# Reading the interface between a minibinder and a subtilisin inhibitor-like protein

The target is a subtilisin inhibitor-like protein from Actinomycetes.

Target sequence: MHANQLSGALLAALVGASALSGCSAQGNSESDAAGAAAVRFSSVTQTDAATACHLLAPQTASELEKGSGSCGRGLTAADPPAGGALRAVEVYGLDAIVRLDGDTVFLARFEKGWRVTAAGCTPQPNGPYECDIKGG

Starting binder: MTLREVLEALVQAMKEGKLEDPEVREEFKQEIEKAMEPLSKEEAKKIIEEVLKEAKAEGEVDIQALVDLLGFAFQYHFGPQPGLKFNVN

This is the structural model for those sequences.
């Protein structure tokens, strides 16, 4: 007769475990998460600017908004390249550099996840790295 | 602010635990990039190494965390640098 209360407690534990186990994150979890964020950003920039803007660091989204009136318009105007497949992830504590086939994406860690700080970046012969999208 | 002045402020903020706040970290990374604008890679790297050596000698900060942050900031400004290392002795 007390199985219902135990079932209730198990459901509460499963909900808690599901929230935590959704990550399953050990060892490589930050590297995997940074890579996934970069790939997702790159894959949606041309088709879902609103979602892409939510994947940007706040300062980067703000710079696009200042330049074009809205983050989505700025992102569309910047037209960063389709990055393609993930090649490498380098994590530097709370920052990451993700190399895709066709782009290099910079990210920073925020409370709710990795956010893109720069993308669409091109080397310059004697100057700073130029990026289609960059915060700050 | 000069790069050296910004990096000294960064080290002080690390000692005070302020870099736990991501907005503070982002502000410092912006100030570091701005301070690197007039510098060559070689000039920026030299200043970074000097501050890292001083911070390591003091022993009051996580030197690897500082190396990671500055390595990222350098590459954010100058582009990815395969094999980038700072001499911290």
């Amino acid at each position: 007769m007390h199985a219902n209360q135990l079932s209730g407690a198990l459901l509460a534990a499963l909900v808690g475990a599901s929230a935590l186990s959704g990550c399953s994150a050990q060892g490589n979890s930050e590297s995997d998460a940074a890579g996934a964020a970069a790939v997702r950003f790159s894959s949606v920039t041309q088709t879902d600017a609103a979602t892409a803007c939510h994947l940007l660091a706040p300062q980067t989204a703000s710079e696009l908004e200042k330049g074009s009136g809205s983050c989505g318009r700025g992102l569309t105007a910047a037209d960063p390249p389709a990055g393609g497949a993930l090649r490498a992830v380098e994590v530097y504590g709370l920052d990451a550099i993700v190399r895709l086939d066709g782009d290099t994406v910079f990210l920073a860690r925020f409370e709710k996840g990795w956010r893109v700080t720069a993308a669409g970046c091109t080397p310059q012969p004697n100057g700073p790295y130029e990026c289609d999208i960059k915060g700050g | 602010m000069t790069l050296r002045e910004v990096l000294e402020a960064l080290v002080q903020a690390m000692k005070e635990g302020k870099l736990e706040d991501p907005e503070v970290r982002e502000e410092f990374k912006q100030e570091i990039e701005k301070a690197m604008e007039p510098l060559s890679k070689e000039e920026a790297k030299k200043i970074i190494e000097e501050v890292l050596k001083e911070a390591k000698a003091e022993g009051e900060v996580d030197i690897q965390a500082l190396v990671d942050l500055l390595g990222f900031a350098f590459q954010y400004h100058f582009g990815p640098q395969p094999g980038l290392k700072f001499n911290v002795n």

Every structure and binding effect described here is a computed prediction, not a laboratory measurement.

## The binder's second and fourth helices

What happens when the starting binder takes Glu26Asn, in helix 2?

Result: The mutation is predicted to weaken binding. Glu26 lies against target Phe110, close to the like charge of target Asp95. Asparagine removes that repulsion and hydrogen-bonds to target Gln59, but the Phe110 contact goes, as does the salt bridge from binder Arg25 to Asp95. These losses may outweigh the relief.

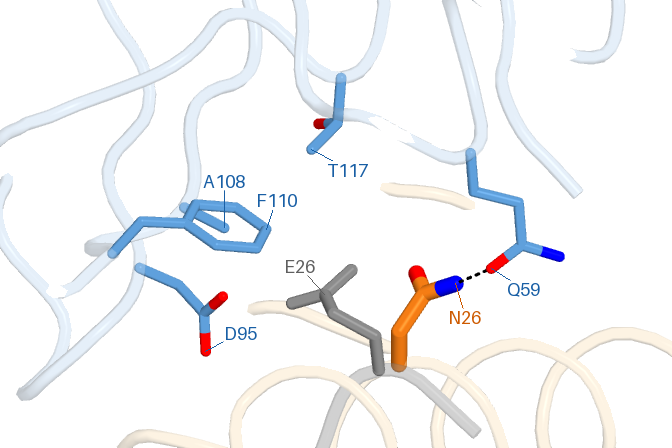
Glu26Asn beside target Gln59, Asp95 and Phe110, with the old side chain gray, the new one orange and target residues blue. Each close-up shows one of several predicted models, with close polar atoms joined by dashes; the discussion ignores those that don't recur across predictions.

How does the binder fare with Glu33Asp in helix 2 and Gly79Asn in the loop after helix 4?

Result: A large predicted loss. Glu33 forms a salt bridge with target Lys134, and Gly79 grazes target Tyr129. The new design cannot be placed reliably on the target. A shorter acid or a crowded loop could be responsible.

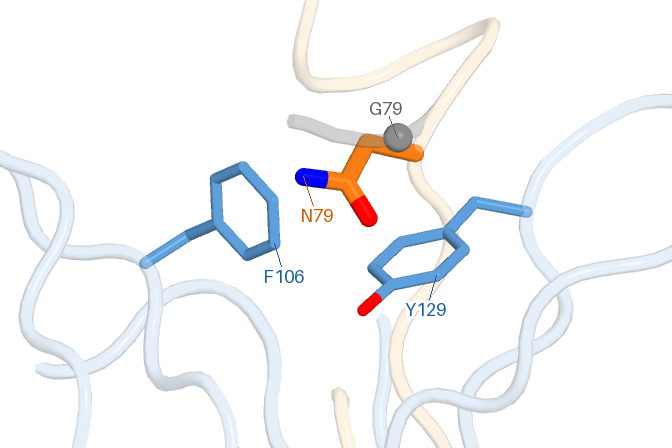
Gly79Asn, overlaid on the starting pose, near target Phe106 and Tyr129.

What about Ala9Glu in helix 1 together with Tyr76Pro in helix 4?

Result: The pair is expected to hurt badly, and no dependable bound arrangement emerges. Ala9 has no consistent target contact, whereas Tyr76 rests on target Phe106, Ala118 and Lys134 and hydrogen-bonds to the target backbone at Thr117 and Gly135. Proline removes the ring and tends to break helices, making it the likelier cause, though neither mutation is tested alone.

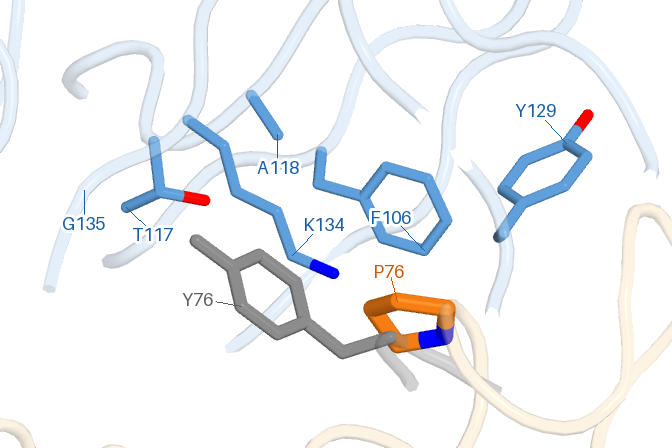
Tyr76Pro, overlaid on the starting pose, near target Phe106, Ala118 and Lys134.

## Around target Leu94, Asp95 and Phe110

Where does Arg25Leu, in helix 2, leave the binder?

Result: Binding is predicted to weaken sharply. Arg25 lies against target Leu94 and pairs with the charge of target Asp95. Leucine offers hydrocarbon but no polar tip, which may be why this design finds no convincing position.

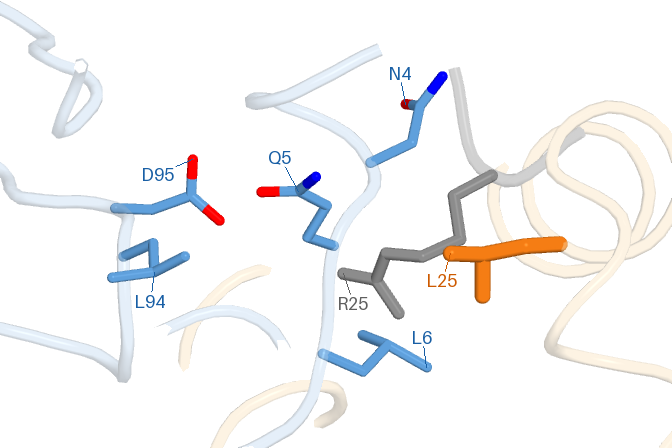
Arg25Leu with target Leu94 and Asp95, along with Asn4, Gln5 and Leu6.

And Pro22Gly, one turn earlier in that helix?

Result: A predicted gain, and this design becomes the current lead. Proline presses on target Phe110, while glycine only brushes it and Arg109. Binder Arg25 trades its salt bridge for a hydrogen bond to the target Arg109 backbone, and binder Glu23 and Asp68 reach target Pro58 and Gly93, respectively. Binder Glu26 loses target Phe110, and binder Gln30 loses target Gly136. Removing proline seems to let the helices settle differently.

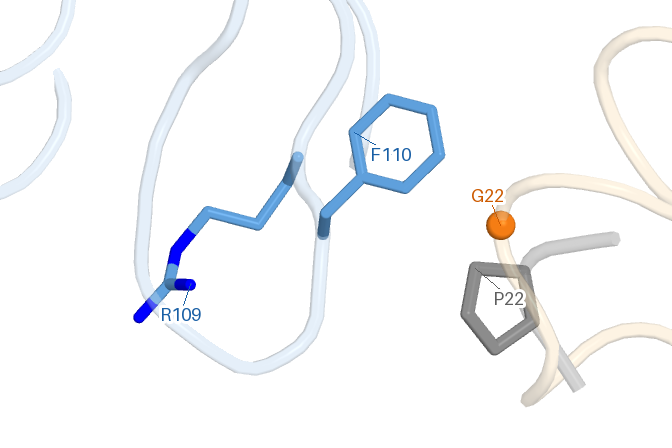
Pro22Gly next to target Arg109 and Phe110.

With Gly22 carried forward, what follows from Arg25Gly plus Phe78Leu in helix 4?

Result: Together they are predicted to be very harmful. Glycine gives up both of arginine's contacts, with target Leu94 and the Arg109 backbone. Binder position 78 only skims the target with either side chain, so suspicion falls mainly on the missing arginine.

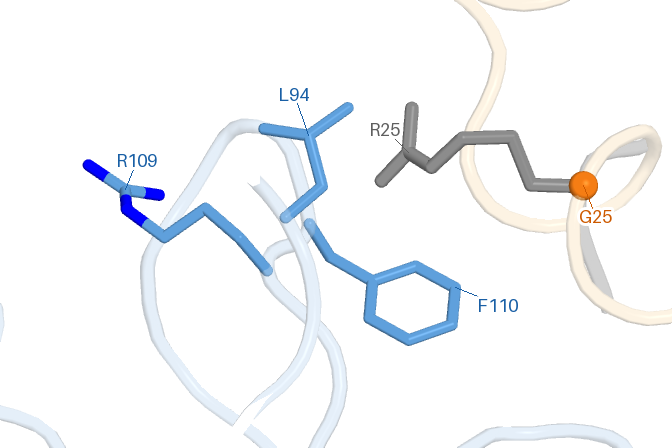
Arg25Gly with target Leu94, Arg109 and Phe110.

What if the same positions take Arg25Lys and Phe78Trp?

Result: Again the predicted loss is large. Lysine bridges to target Asp95 and hydrogen-bonds to the Leu94 backbone, but lacks arginine's bond to target Arg109. Trp78 makes no lasting contact, and binder Asp68 leaves target Gly93. Positive charge alone may be insufficient at position 25, although tryptophan could share the blame.

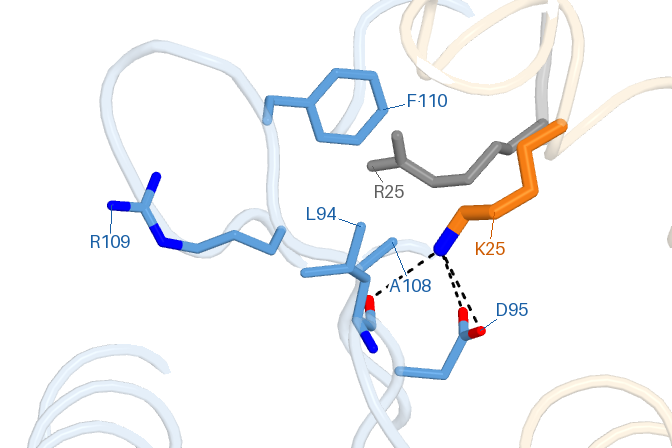
Arg25Lys with target Leu94, Asp95 and Arg109.

How does helix 2 respond to Glu27His and Lys29Met?

Result: This combination is expected to hurt. Binder position 27 hardly meets target Gln59 before or after. Methionine roughly matches lysine's length but cannot keep its salt bridge to target Asp95, a plausible source of the loss. Binder Gln30 regains target Gly136, while binder Asp68 loses target Gly93.

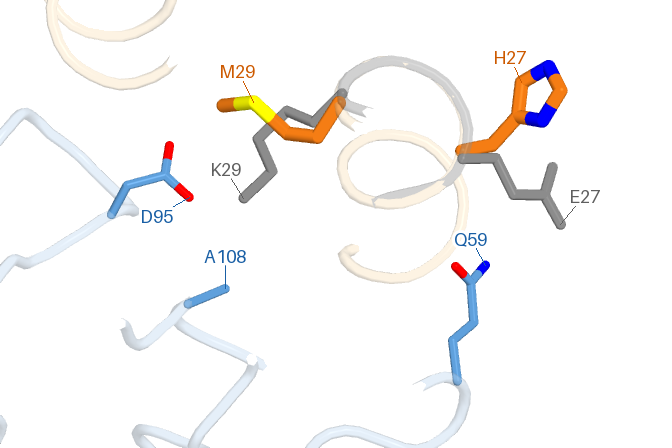
Lys29Met and Glu27His near target Gln59, Asp95 and Ala108.

What does Arg25Ile do by itself?

Result: It is predicted to weaken binding greatly, leaving the binder's placement uncertain. Isoleucine's short, branched side chain cannot supply arginine's hydrogen bond to the target Arg109 backbone. Taken with leucine, this suggests that hydrophobic bulk cannot replace arginine's reach and polar end.

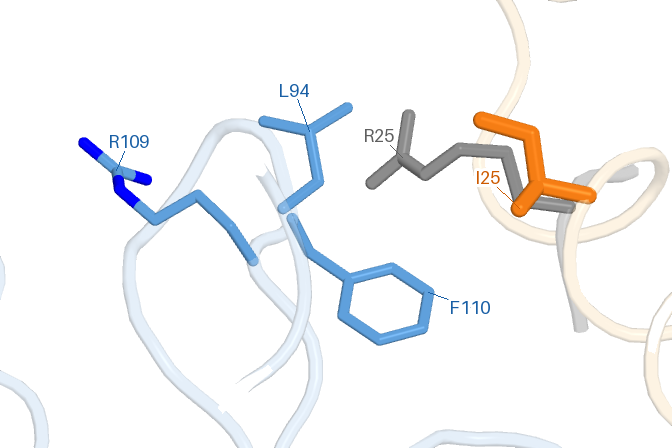
Arg25Ile with target Leu94, Arg109 and Phe110.

## From target Tyr92 to the Pro128 loop

Turning to helix 4, what is the effect of Asp68Thr?

Result: A large loss is predicted. Aspartate sits against target Tyr92 and Gly93, and threonine retains only Tyr92. The shape or charge of aspartate may suit this turn in the target, but one missing contact does not fully explain so large an effect.

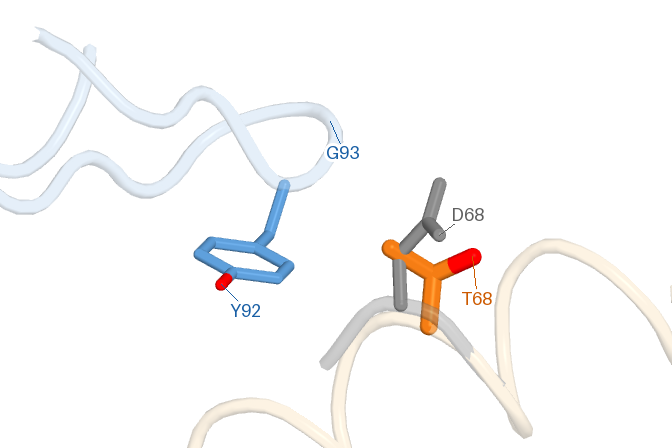
Asp68Thr beside target Tyr92 and Gly93.

Further along helix 4, what comes of Gln75Lys with His77Phe?

Result: The pair is predicted to strengthen binding, and both mutations join the current lead. Lys75 keeps glutamine's hydrogen bond to target Tyr92 and adds packing against it. Phe77 covers target Pro128 as histidine does, with a more hydrophobic ring that should suit proline's nonpolar surface. Either mutation, or both, could supply the gain.

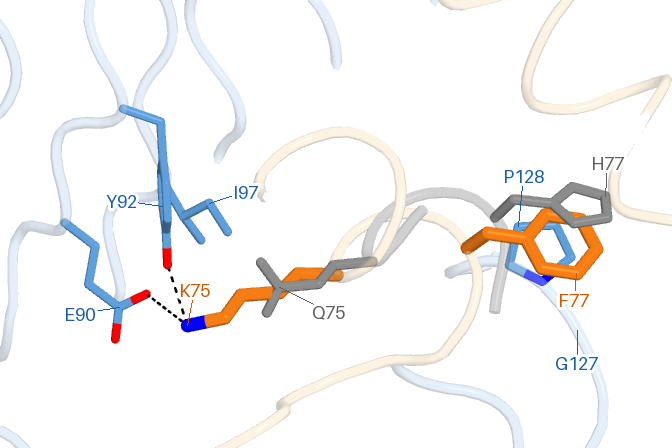
Gln75Lys and His77Phe with target Tyr92, Ile97 and Pro128.

Back in helix 2, how do Arg25Ala and Lys29Ser fare?

Result: They are expected to hurt severely, and the binder has no well-defined position. The short replacements presumably cannot span the gaps that Arg25 crosses to target Leu94 and Arg109, and Lys29 to target Asp95.

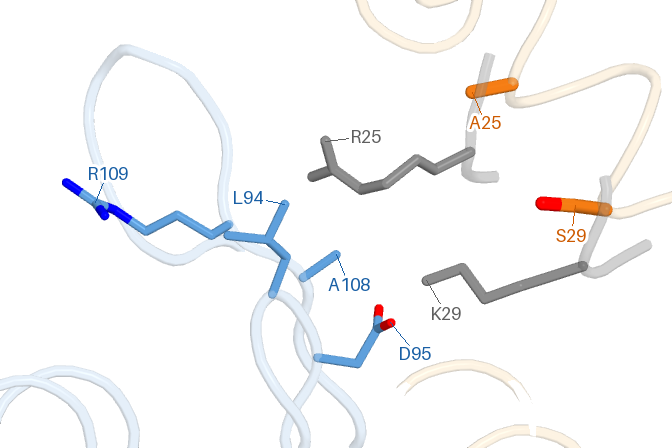
Lys29Ser and Arg25Ala, overlaid on the lead's pose, near target Leu94, Asp95 and Arg109.

What should we expect from Tyr76Glu in helix 4?

Result: The mutation is predicted to be very harmful. In the current lead, Tyr76 leans on target Phe106 and shares a backbone-to-backbone hydrogen bond with target Tyr129. Glutamate still meets Phe106, but that bond disappears. The ring probably helps seat the backbone, and a carboxylate is a poor partner for a nonpolar surface.

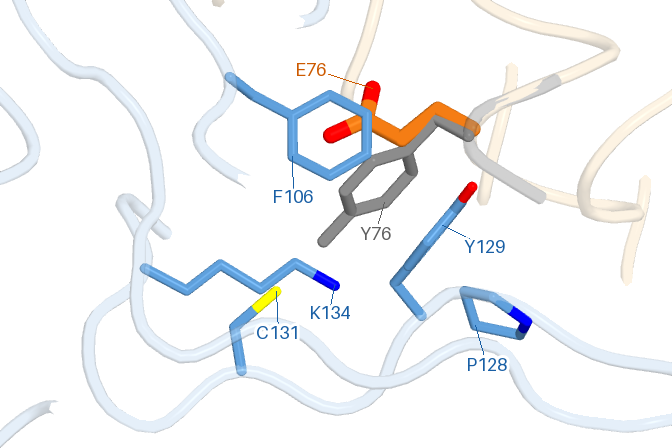
Tyr76Glu among target Phe106, Pro128, Tyr129 and Cys131.

Suppose helix 2 takes Gln30Ala while helix 4 takes Phe77Ile?

Result: Weaker binding is predicted. Gln30 now hydrogen-bonds to target Gln59 and the Gly135 backbone, and alanine does neither. Isoleucine only grazes target Gly127 and Pro128, where the flat phenylalanine ring rests on the proline. Both sites lose contact, so their shares cannot be separated.

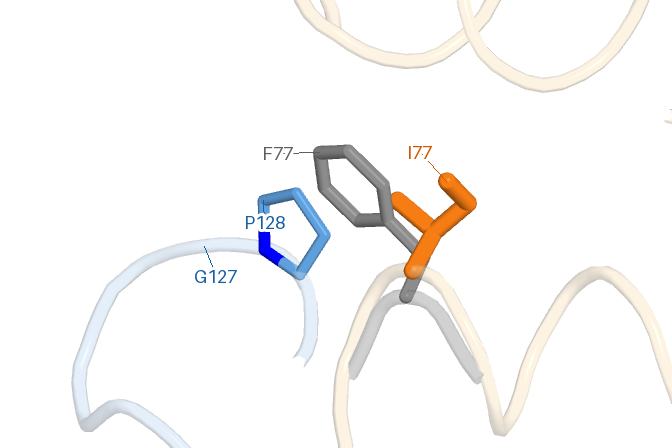
Phe77Ile beside target Gly127 and Pro128.

## Target Phe110, Asp95 and their neighbors

What difference does Gly22Val make in helix 2?

Result: It is predicted to be harmless, with essentially no change, and the current lead keeps glycine. Valine makes fuller contact with target Phe110, while binder Glu23 loses target Pro58. The earlier gain here may therefore owe more to removing proline than to glycine itself.

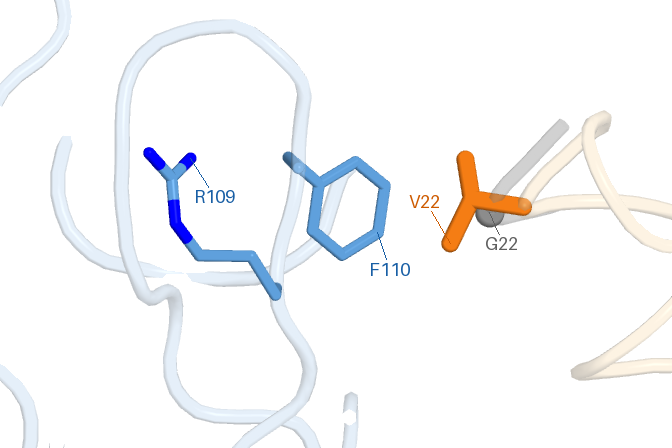
Gly22Val next to target Arg109 and Phe110.

One turn along, what about Glu26Thr?

Result: A predicted loss. Threonine removes the like charge near target Asp95, touches target Gly136 and hydrogen-bonds to its backbone. Elsewhere, binder Tyr76 gains packing with target Tyr129, and binder Glu23 loses target Pro58. These contacts do not clearly explain the outcome, but both shorter, neutral replacements rank below glutamate.

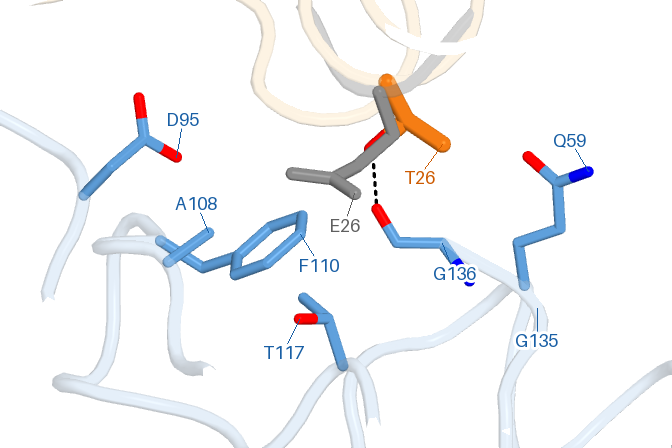
Glu26Thr near target Asp95, Thr117 and Gly136.

How do Glu33Asn in helix 2 and Phe72Val in helix 4 work together?

Result: They are expected to help, and both pass into the current lead. Glu33 by now only skims target Pro128 and Lys134, and asparagine has no regular partner. Phe72 touches target Tyr92, Asp95, Ala96, Ile97 and Phe106, of which valine keeps Tyr92 and Asp95.

Meanwhile, binder Glu26 meets target Thr117, binder Asp68 hydrogen-bonds to the target Gly93 backbone, and binder Tyr76 settles against target Tyr129. Binder Lys29 loses packing with Asp95 but keeps the salt bridge. A smaller residue at 72 may let its neighbors fit more closely, though Asn33 could also contribute.

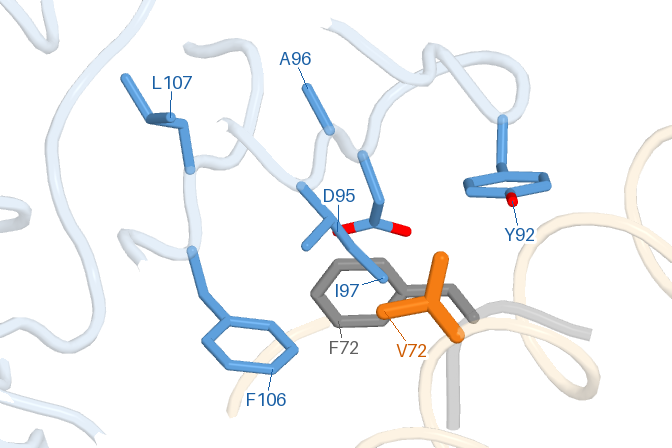
Phe72Val with target Tyr92, Asp95, Ile97 and Phe106.

What happens with Lys29Glu in helix 2 and Asp68Glu in helix 4?

Result: Binding is predicted to weaken markedly. Glu29 turns the salt bridge with target Asp95 into a meeting of negative charges. Glu68 keeps target Tyr92 and the Gly93 hydrogen bond but loses packing against Gly93, and binder Gln30 loses its bond to target Gly135. Charge reversal is the more obvious explanation, though it is not isolated.

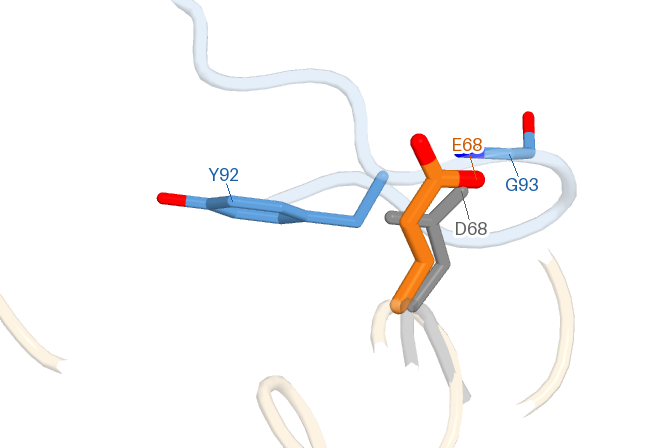
Asp68Glu beside target Tyr92 and Gly93.

And if helix 2 carries Gly22Met and Lys29Leu?

Result: The predicted loss is large, with no trustworthy bound structure. Gly22 only brushes target Arg109 and Phe110, and methionine adds considerable bulk there. Leucine cannot form Lys29's salt bridge with target Asp95. Every design replacing that lysine ranks lower, but always with a second mutation present.

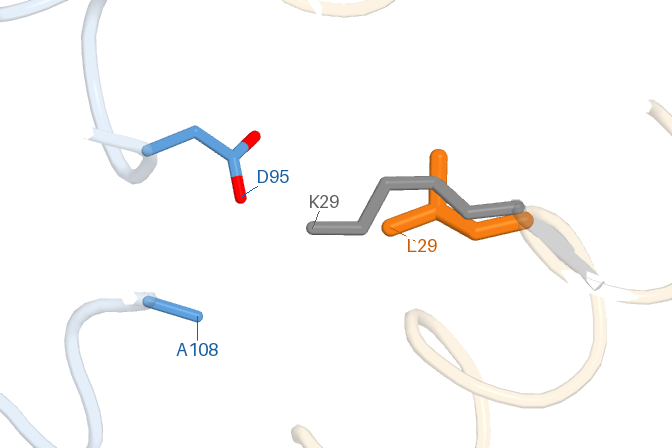
Lys29Leu, overlaid on the lead's pose, near target Asp95 and Ala108.

## The whole interface

The best design combines Pro22Gly, Glu33Asn, Phe72Val, Gln75Lys and His77Phe. It is predicted to bind far better than the starting binder, and its interface is modelled with confidence.

Final binder: MTLREVLEALVQAMKEGKLEDGEVREEFKQEINKAMEPLSKEEAKKIIEEVLKEAKAEGEVDIQALVDLLGVAFKYFFGPQPGLKFNVN

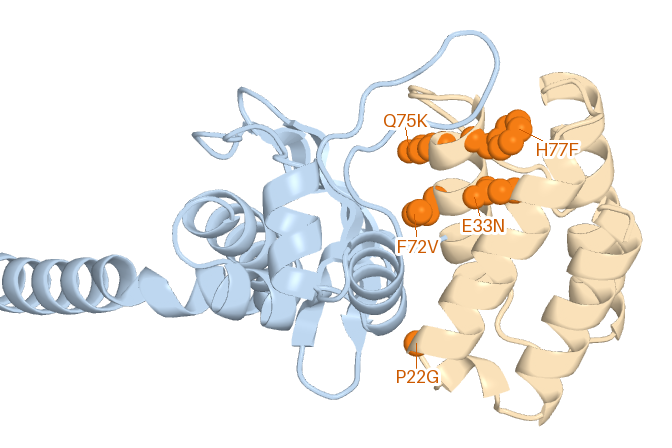
The final complex, with the target pale blue, the binder pale orange and side chains that differ from the start as orange spheres.

On binder helix 2, the predictions favor long polar side chains. Arg25 has the clearest support, reaching target Leu94 and the Arg109 backbone. Glu26 is preferred to asparagine or threonine despite the nearby charge of target Asp95. Paired mutations also suggest keeping Lys29 opposite that aspartate, and Gln30 for its hydrogen bonds. Position 22 accepts glycine or valine.

On binder helix 4, they favor Asp68 at target Tyr92 and Gly93, and the aromatic Tyr76 among target Phe106, Pro128, Tyr129 and Cys131. Binder Val72 and Lys75 against target Tyr92, and binder Phe77 on target Pro128, each have support only as part of a pair.

The predictions argue against proline at binder position 22, small or purely hydrophobic residues at 25, threonine at 68 and an acid in place of the ring at 76. Less directly, they also disfavor proline at 76 and losing or reversing the positive charge at 29.